The starting design was a 123-residue nanobody that sat against a helix and nearby loops of its target, a nucleotidyltransferase domain-containing protein from Candidatus Desantisbacteria.

Target sequence: MKLFEEWQDRNEQGAKILKRCKAVLCDIVPNAELILYGSSARGKIDHESDIDILVLVNTLVDWNLTDTIRNAIYDISLEENVVISTIIREKSLWMSPDYCLLPLYQNINREGVMVK

Starting nanobody sequence: QVQLQESGGGLVQAGGSLRLSCTASGRTDDLYAMGWFRQAPGKEREFVATVNLYTDRTDYADSVKGRFTISRDNAKNTVYLQMNSLKPEDTAVYYCAASDDARPMRYVKDLYWGQGTQVTVSS

Residues are numbered sequentially along each chain, not by an antibody convention. From the nanobody's CDR1 loop, Y32 lay against target K19, A23 and K116 and hydrogen-bonded to the K116 backbone. CDR2 followed the target helix, with Y54 against target K19, R20 and A23, T55 against target A23 and V24, and R57 in a salt bridge with target D27. In CDR3, A102 met target K22 and C26, while R103 reached P30 in the adjoining target loop.

All structures and effects on binding described here were computed, and none was tested by experiment. Each design carried one substitution in the nanobody and was compared with its parent, the best design up to that point.

## Design 1: D29E

D29 in CDR1, which only grazed target K19, was lengthened to glutamate. Predicted affinity was essentially unchanged, and the parent was kept. E29 formed a backbone hydrogen bond with target K19, but this contact brought no evident advantage.

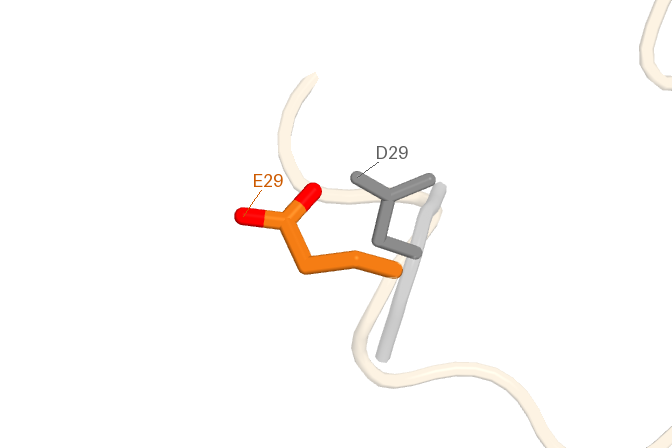
Close-up of D29E, with the old side chain in gray and the new one in orange; target residues, blue in other close-ups, are too distant to be drawn. These views use one predicted model apiece and draw its polar contacts as dashes; the text follows the consensus of the predictions, so the two can differ.

## Design 2: A102W

The methyl group of A102 in CDR3 rested against target K22 and C26. Replacing this alanine with tryptophan was expected to reduce affinity greatly, so A102 stayed. The nanobody could no longer be placed reliably on the target, possibly because there was no room for an indole ring so close to the helix.

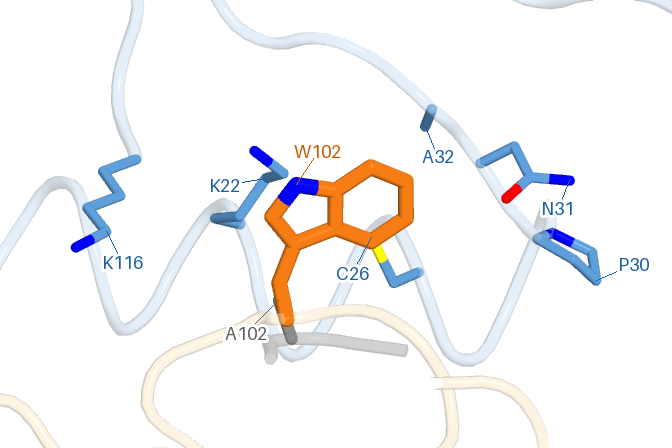
A102W shown with target K22, C26, P30, N31, A32 and K116.

## Design 3: A102I

The same alanine, beside target K22 and C26, was next changed to isoleucine. Predicted affinity was much lower, and the parent was retained. Again the binding arrangement was uncertain. Together, the two substitutions suggested a fit too tight for even a branched aliphatic side chain.

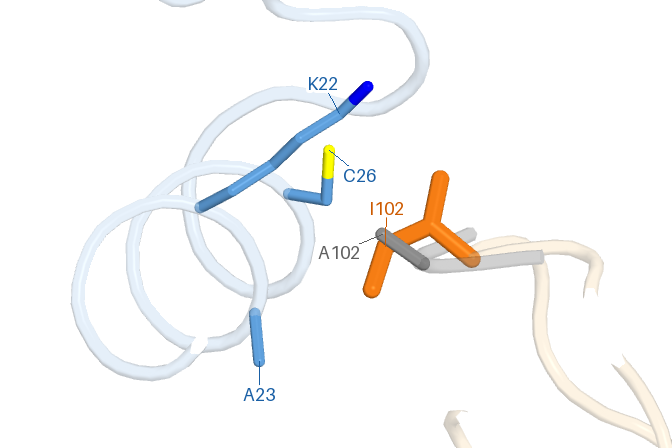
A102I shown with target K22, A23 and C26.

## Design 4: Y107M

Y107 in CDR3, which had no consistent contact with the target, was replaced by methionine. Predicted affinity was higher, and this design became the parent. M107 settled against target P30. Its flexible, nonpolar side chain could probably adapt to the proline ring in a way that the rigid tyrosine could not.

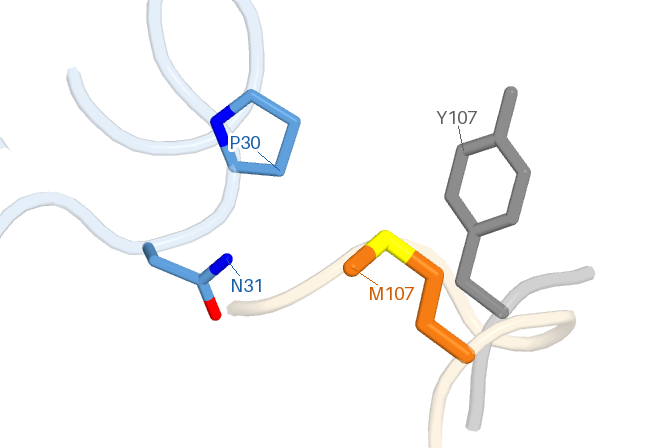
Y107M shown with target P30 and N31.

## Design 5: R103I

Isoleucine took the place of R103, the CDR3 arginine that leaned on target P30. The substitution was expected to reduce affinity and was not carried forward. I103 lost the proline contact and only brushed target C26 and N31, suggesting that its short, branched shape fitted this surface poorly.

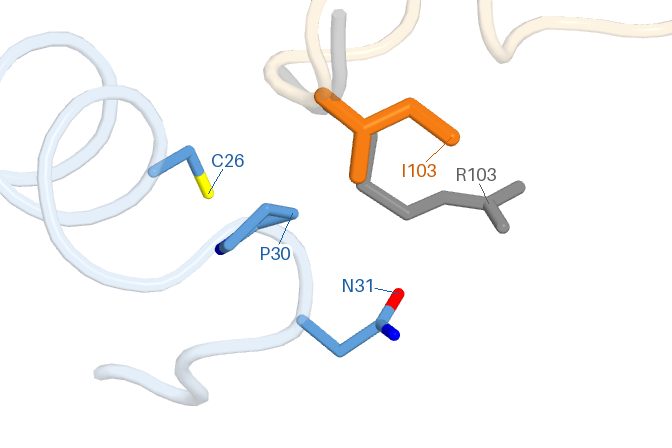
R103I shown with target C26, P30 and N31.

## Design 6: R103Y

R103Y put an aromatic ring where the nanobody's arginine had met target P30. Predicted affinity was far lower than that of the parent, which was kept. Y103 lay against both P30 and N31 of the target, so the contacts alone did not explain the loss.

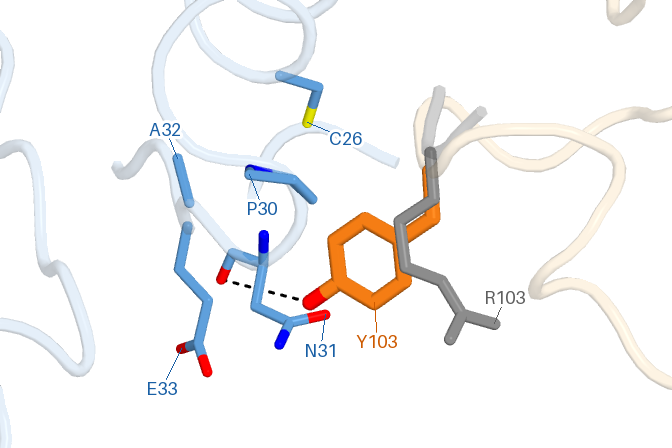
R103Y shown with target C26, P30, N31, A32 and E33.

## Design 7: R103W

Nanobody R103, still against target P30 in the parent, was then changed to tryptophan. A large reduction in affinity was predicted, and arginine again remained. W103 contacted target N31 instead of P30. Taken with the tyrosine result, this suggested that bulky rings were hard to accommodate beside the target loop.

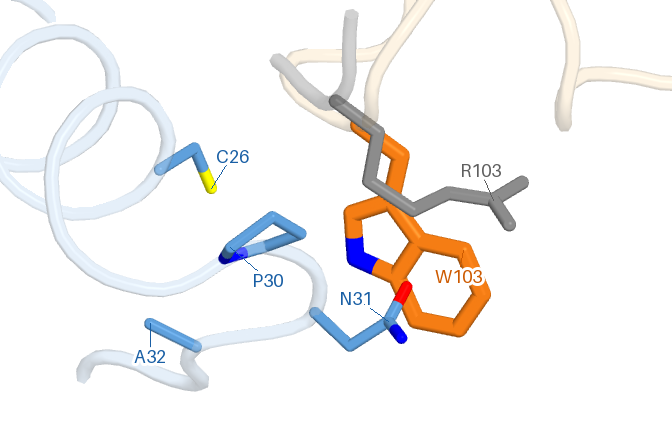
R103W shown with target C26, P30, N31 and A32.

## Design 8: Y54G

Y54 in CDR2 spread across target K19, R20 and A23, and changing it to glycine removed the whole side chain. This was expected to reduce affinity sharply, and the design was set aside. No dependable model of the complex emerged. The ring had probably helped anchor the nanobody by covering the alanine and the hydrocarbon portions of the two basic residues.

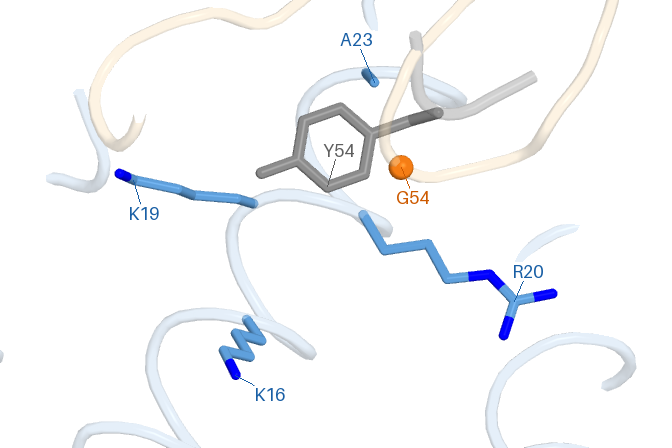
Y54G shown with target K16, K19, R20 and A23.

## Design 9: Y54L

Leucine offered a smaller, nonpolar replacement for nanobody Y54 over target K19, R20 and A23. Predicted affinity was lower, so tyrosine was retained. L54 still touched target K19 and A23 but no longer reached R20. An aliphatic side chain appeared to supply only part of the packing provided by the broad ring.

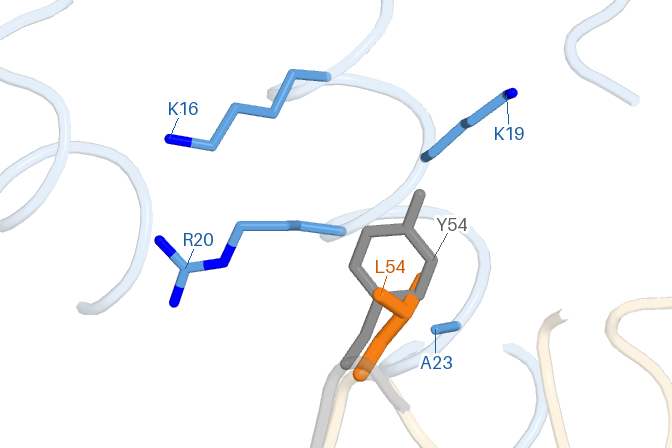
Y54L shown with target K16, K19, R20 and A23.

## Design 10: T55I

T55 in CDR2, which sat on target A23 and V24, was changed to isoleucine. The substitution was expected to enhance affinity, and it joined Y107M in the new parent. I55 preserved both contacts and extended to target D27. Isoleucine shares threonine's branching but is larger and lacks the hydroxyl group, which likely made it a better match for this mostly nonpolar patch.

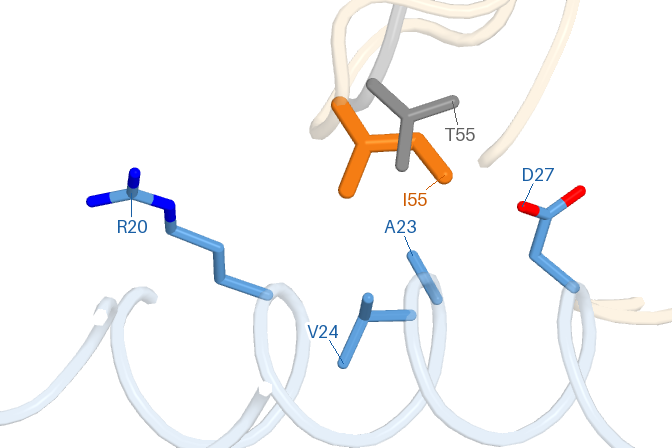
T55I shown with target R20, A23, V24 and D27.

## Design 11: M107A

Nanobody M107, which rested on target P30, was trimmed to alanine. With predicted affinity lower, the parent kept its methionine. A107 made no persistent contact with the target, much like the original tyrosine. This supported the inference that methionine helped by reaching the proline, and that merely removing the aromatic ring was not enough.

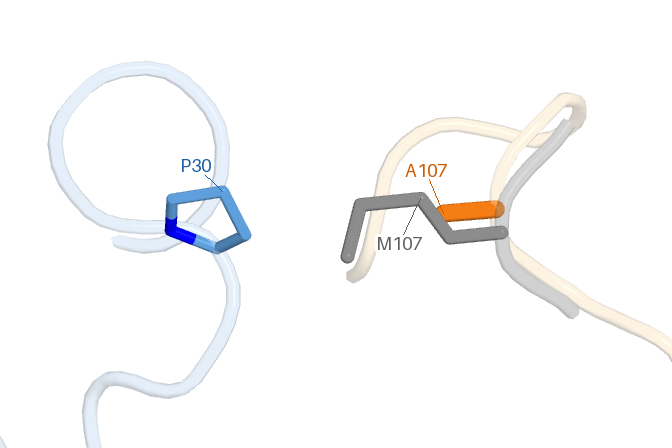
M107A shown with target P30.

## Design 12: Y54Q

Polar glutamine replaced Y54, the CDR2 ring covering target K19, R20 and A23. Predicted affinity was much lower, and the substitution was dropped. Q54 touched only target A23, and its nanobody neighbor I55 lost contact with target D27. Glutamine fared worse against its parent than leucine had, consistent with a need for nonpolar surface here.

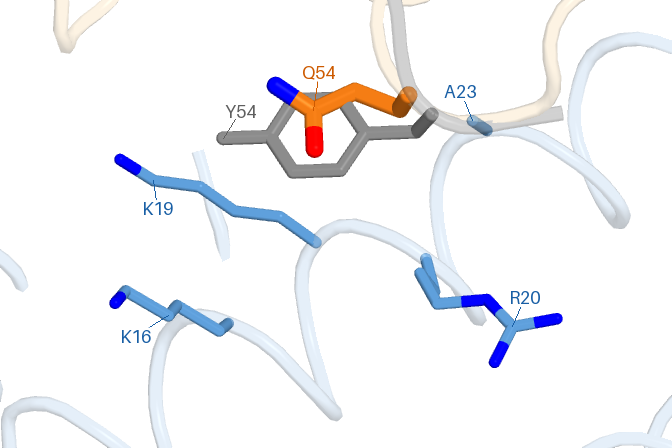
Y54Q shown with target K16, K19, R20 and A23.

## Design 13: N52S

N52 in CDR2, in only glancing contact with target A23, was shortened to serine. The change was expected to reduce affinity, so N52 was kept. S52 had no lasting target contact, and nanobody I55 again lost touch with target D27. The asparagine may therefore have mattered mainly by holding CDR2 in shape.

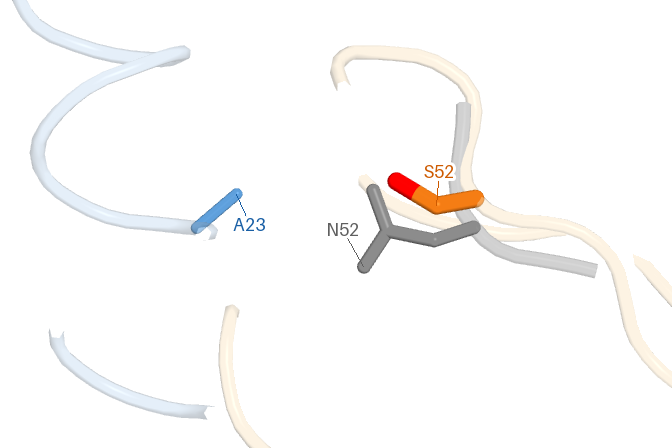
N52S shown with target A23.

## Design 14: I55V

I55V removed a single carbon from the nanobody side chain that spanned target A23, V24 and D27. Predicted affinity was far lower, leaving the parent in place. V55 reached only target V24, and new packing between nanobody R57 and target D27 did not compensate. Since valine is nonpolar but about the size of threonine, isoleucine's advantage probably depended on its extra reach.

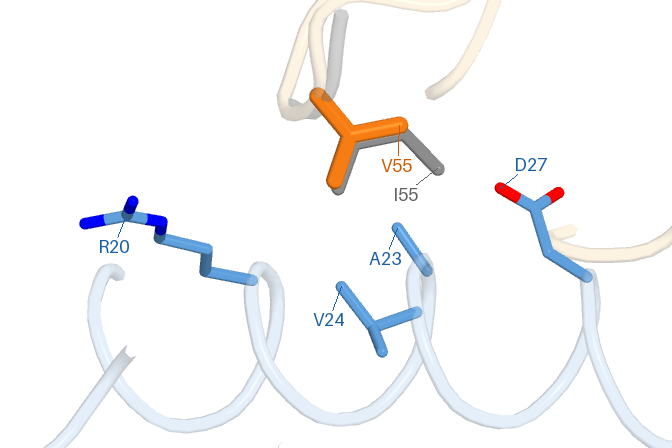
I55V shown with target R20, A23, V24 and D27.

## Design 15: D29N

In the current parent, nanobody D29 made a backbone hydrogen bond with target K19. Converting it to neutral asparagine left predicted affinity about the same, and D29 was retained. N29 made the same bond. As with the earlier glutamate, the result fitted a backbone interaction that depended little on side-chain length or charge.

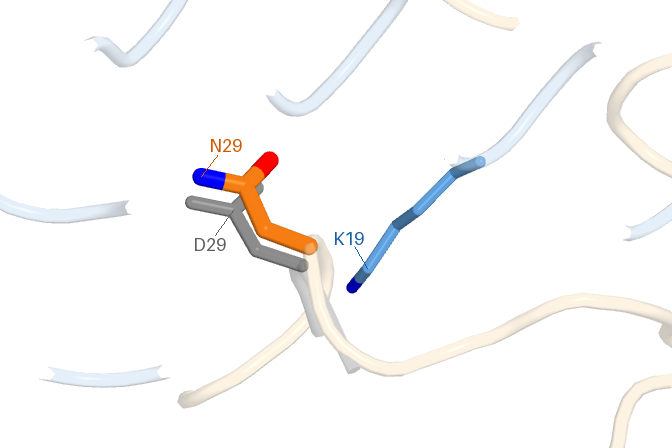
D29N shown with target K19.

## Design 16: R103N

R103 in CDR3, lying against target P30, was replaced by the shorter, uncharged asparagine. This was expected to enhance affinity, and the design became the parent, now carrying T55I, R103N and Y107M. N103 gave up the proline contact but nestled against target N31, hydrogen-bonding to both its backbone and its side chain. Elsewhere, nanobody R57 gained packing against target D27. A compact amide, able to donate and accept hydrogen bonds, apparently suited this polar part of the loop better than isoleucine or the aromatic residues had.

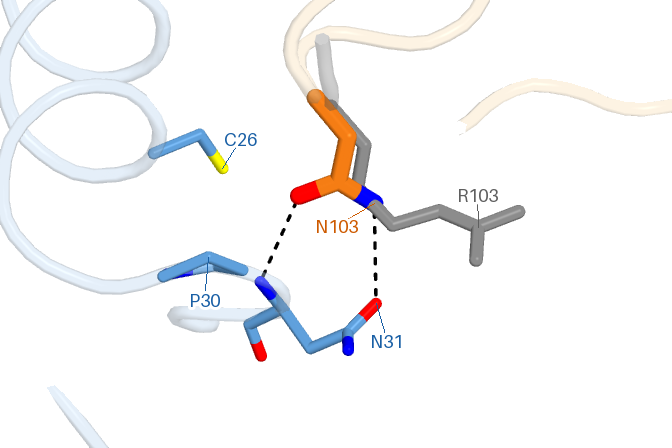
R103N shown with target C26, P30 and N31.

## Design 17: P104T

Threonine was substituted for P104, a CDR3 proline that just skimmed target C26. Predicted affinity was lower, and the proline stayed. T104 made no regular contact with the target. In addition, nanobody N103 lost its hydrogen bond to the side chain of target N31, and nanobody M107 came away from target P30. Proline's restricted backbone had probably helped to position both residues.

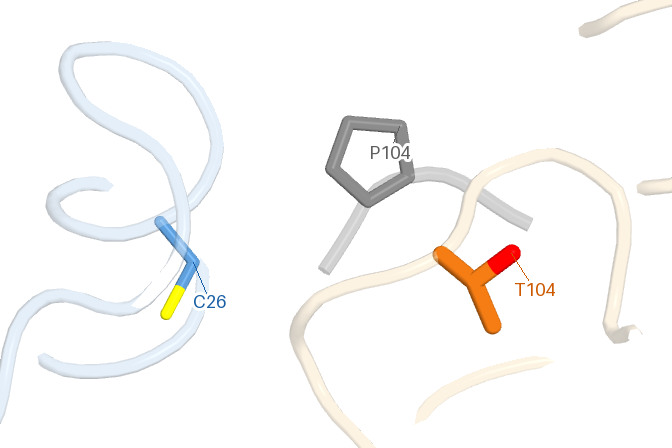
P104T shown with target C26.

## Design 18: R57Q

R57 in CDR2 both lay against target D27 and formed a salt bridge with it. Exchanging it for glutamine was expected to reduce affinity substantially, and the parent was kept. Q57 hydrogen-bonded to target D27, but the nanobody shifted on the target. A neutral hydrogen bond seemed a poor replacement for the pairing of opposite charges.

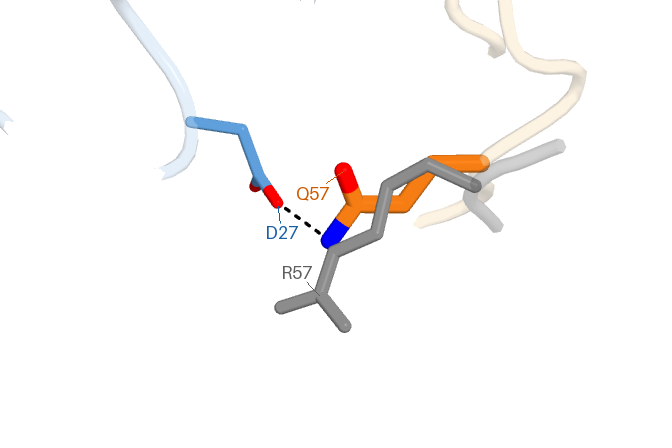
R57Q shown with target D27.

## Design 19: R57Y

Nanobody R57, the salt-bridge partner of target D27, was also changed to tyrosine. Predicted affinity was much lower, so arginine was retained. Y57 scarcely reached the aspartate, and the nanobody again moved from its position. Neither an amide nor a large ring could stand in for arginine, which pointed to the importance of its positive charge and reach.

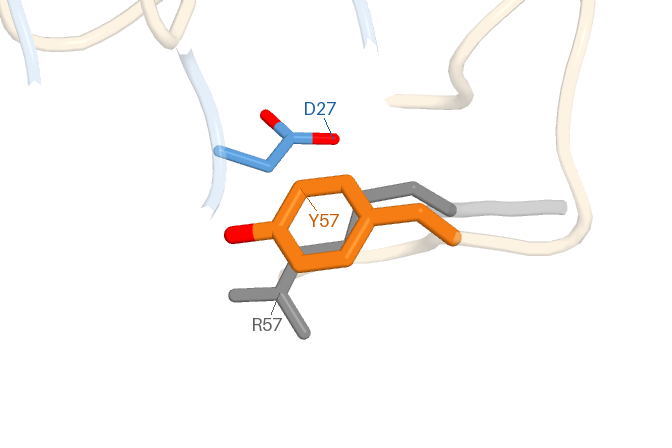
R57Y shown with target D27.

## The resulting nanobody

Design 16 was the best overall. It combined T55I, R103N and Y107M, its interface was modeled with confidence, and its predicted affinity was much higher than that of the starting design.

Final nanobody sequence: QVQLQESGGGLVQAGGSLRLSCTASGRTDDLYAMGWFRQAPGKEREFVATVNLYIDRTDYADSVKGRFTISRDNAKNTVYLQMNSLKPEDTAVYYCAASDDANPMRMVKDLYWGQGTQVTVSS

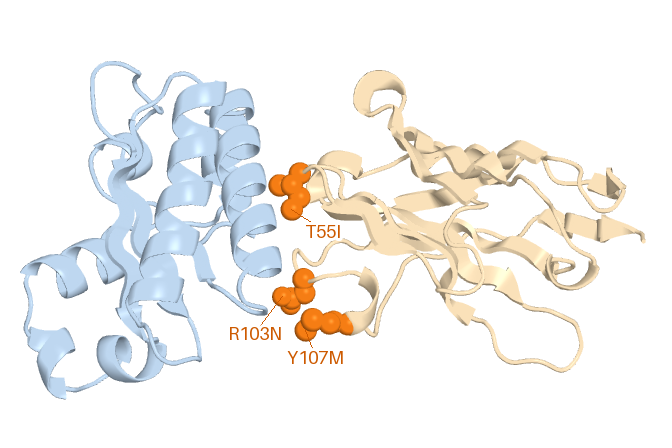
The whole final complex, with the target in pale blue, the nanobody in pale orange and the side chains changed by T55I, R103N and Y107M as orange spheres.

Along the target helix, the predictions favored close packing beside a charge pair. The binder did best with a broad tyrosine ring at position 54 over target K19 and R20, an isoleucine at 55 long enough to span target A23, V24 and D27, and an arginine at 57 paired with target D27. Binder position 102, facing target K22 and C26, favored the small alanine. Binder Y32 also lay against target K19, K22, A23 and K116 and hydrogen-bonded to the K116 backbone, although no substitution tested its contribution.

At the target loop, the predictions favored a compact hydrogen-bonding amide at binder position 103 for target N31 and a flexible, nonpolar methionine at 107 for target P30. Binder N52 and P104 were worth keeping despite their slight contacts, probably because they supported their neighbors, whereas position 29 tolerated both conservative changes. The binder substitutions to avoid, according to the predictions, were added bulk at 102, aromatic or branched nonpolar residues at 103, side chains smaller than the favored ones at 54, 55 or 107, and loss of the positive charge at 57.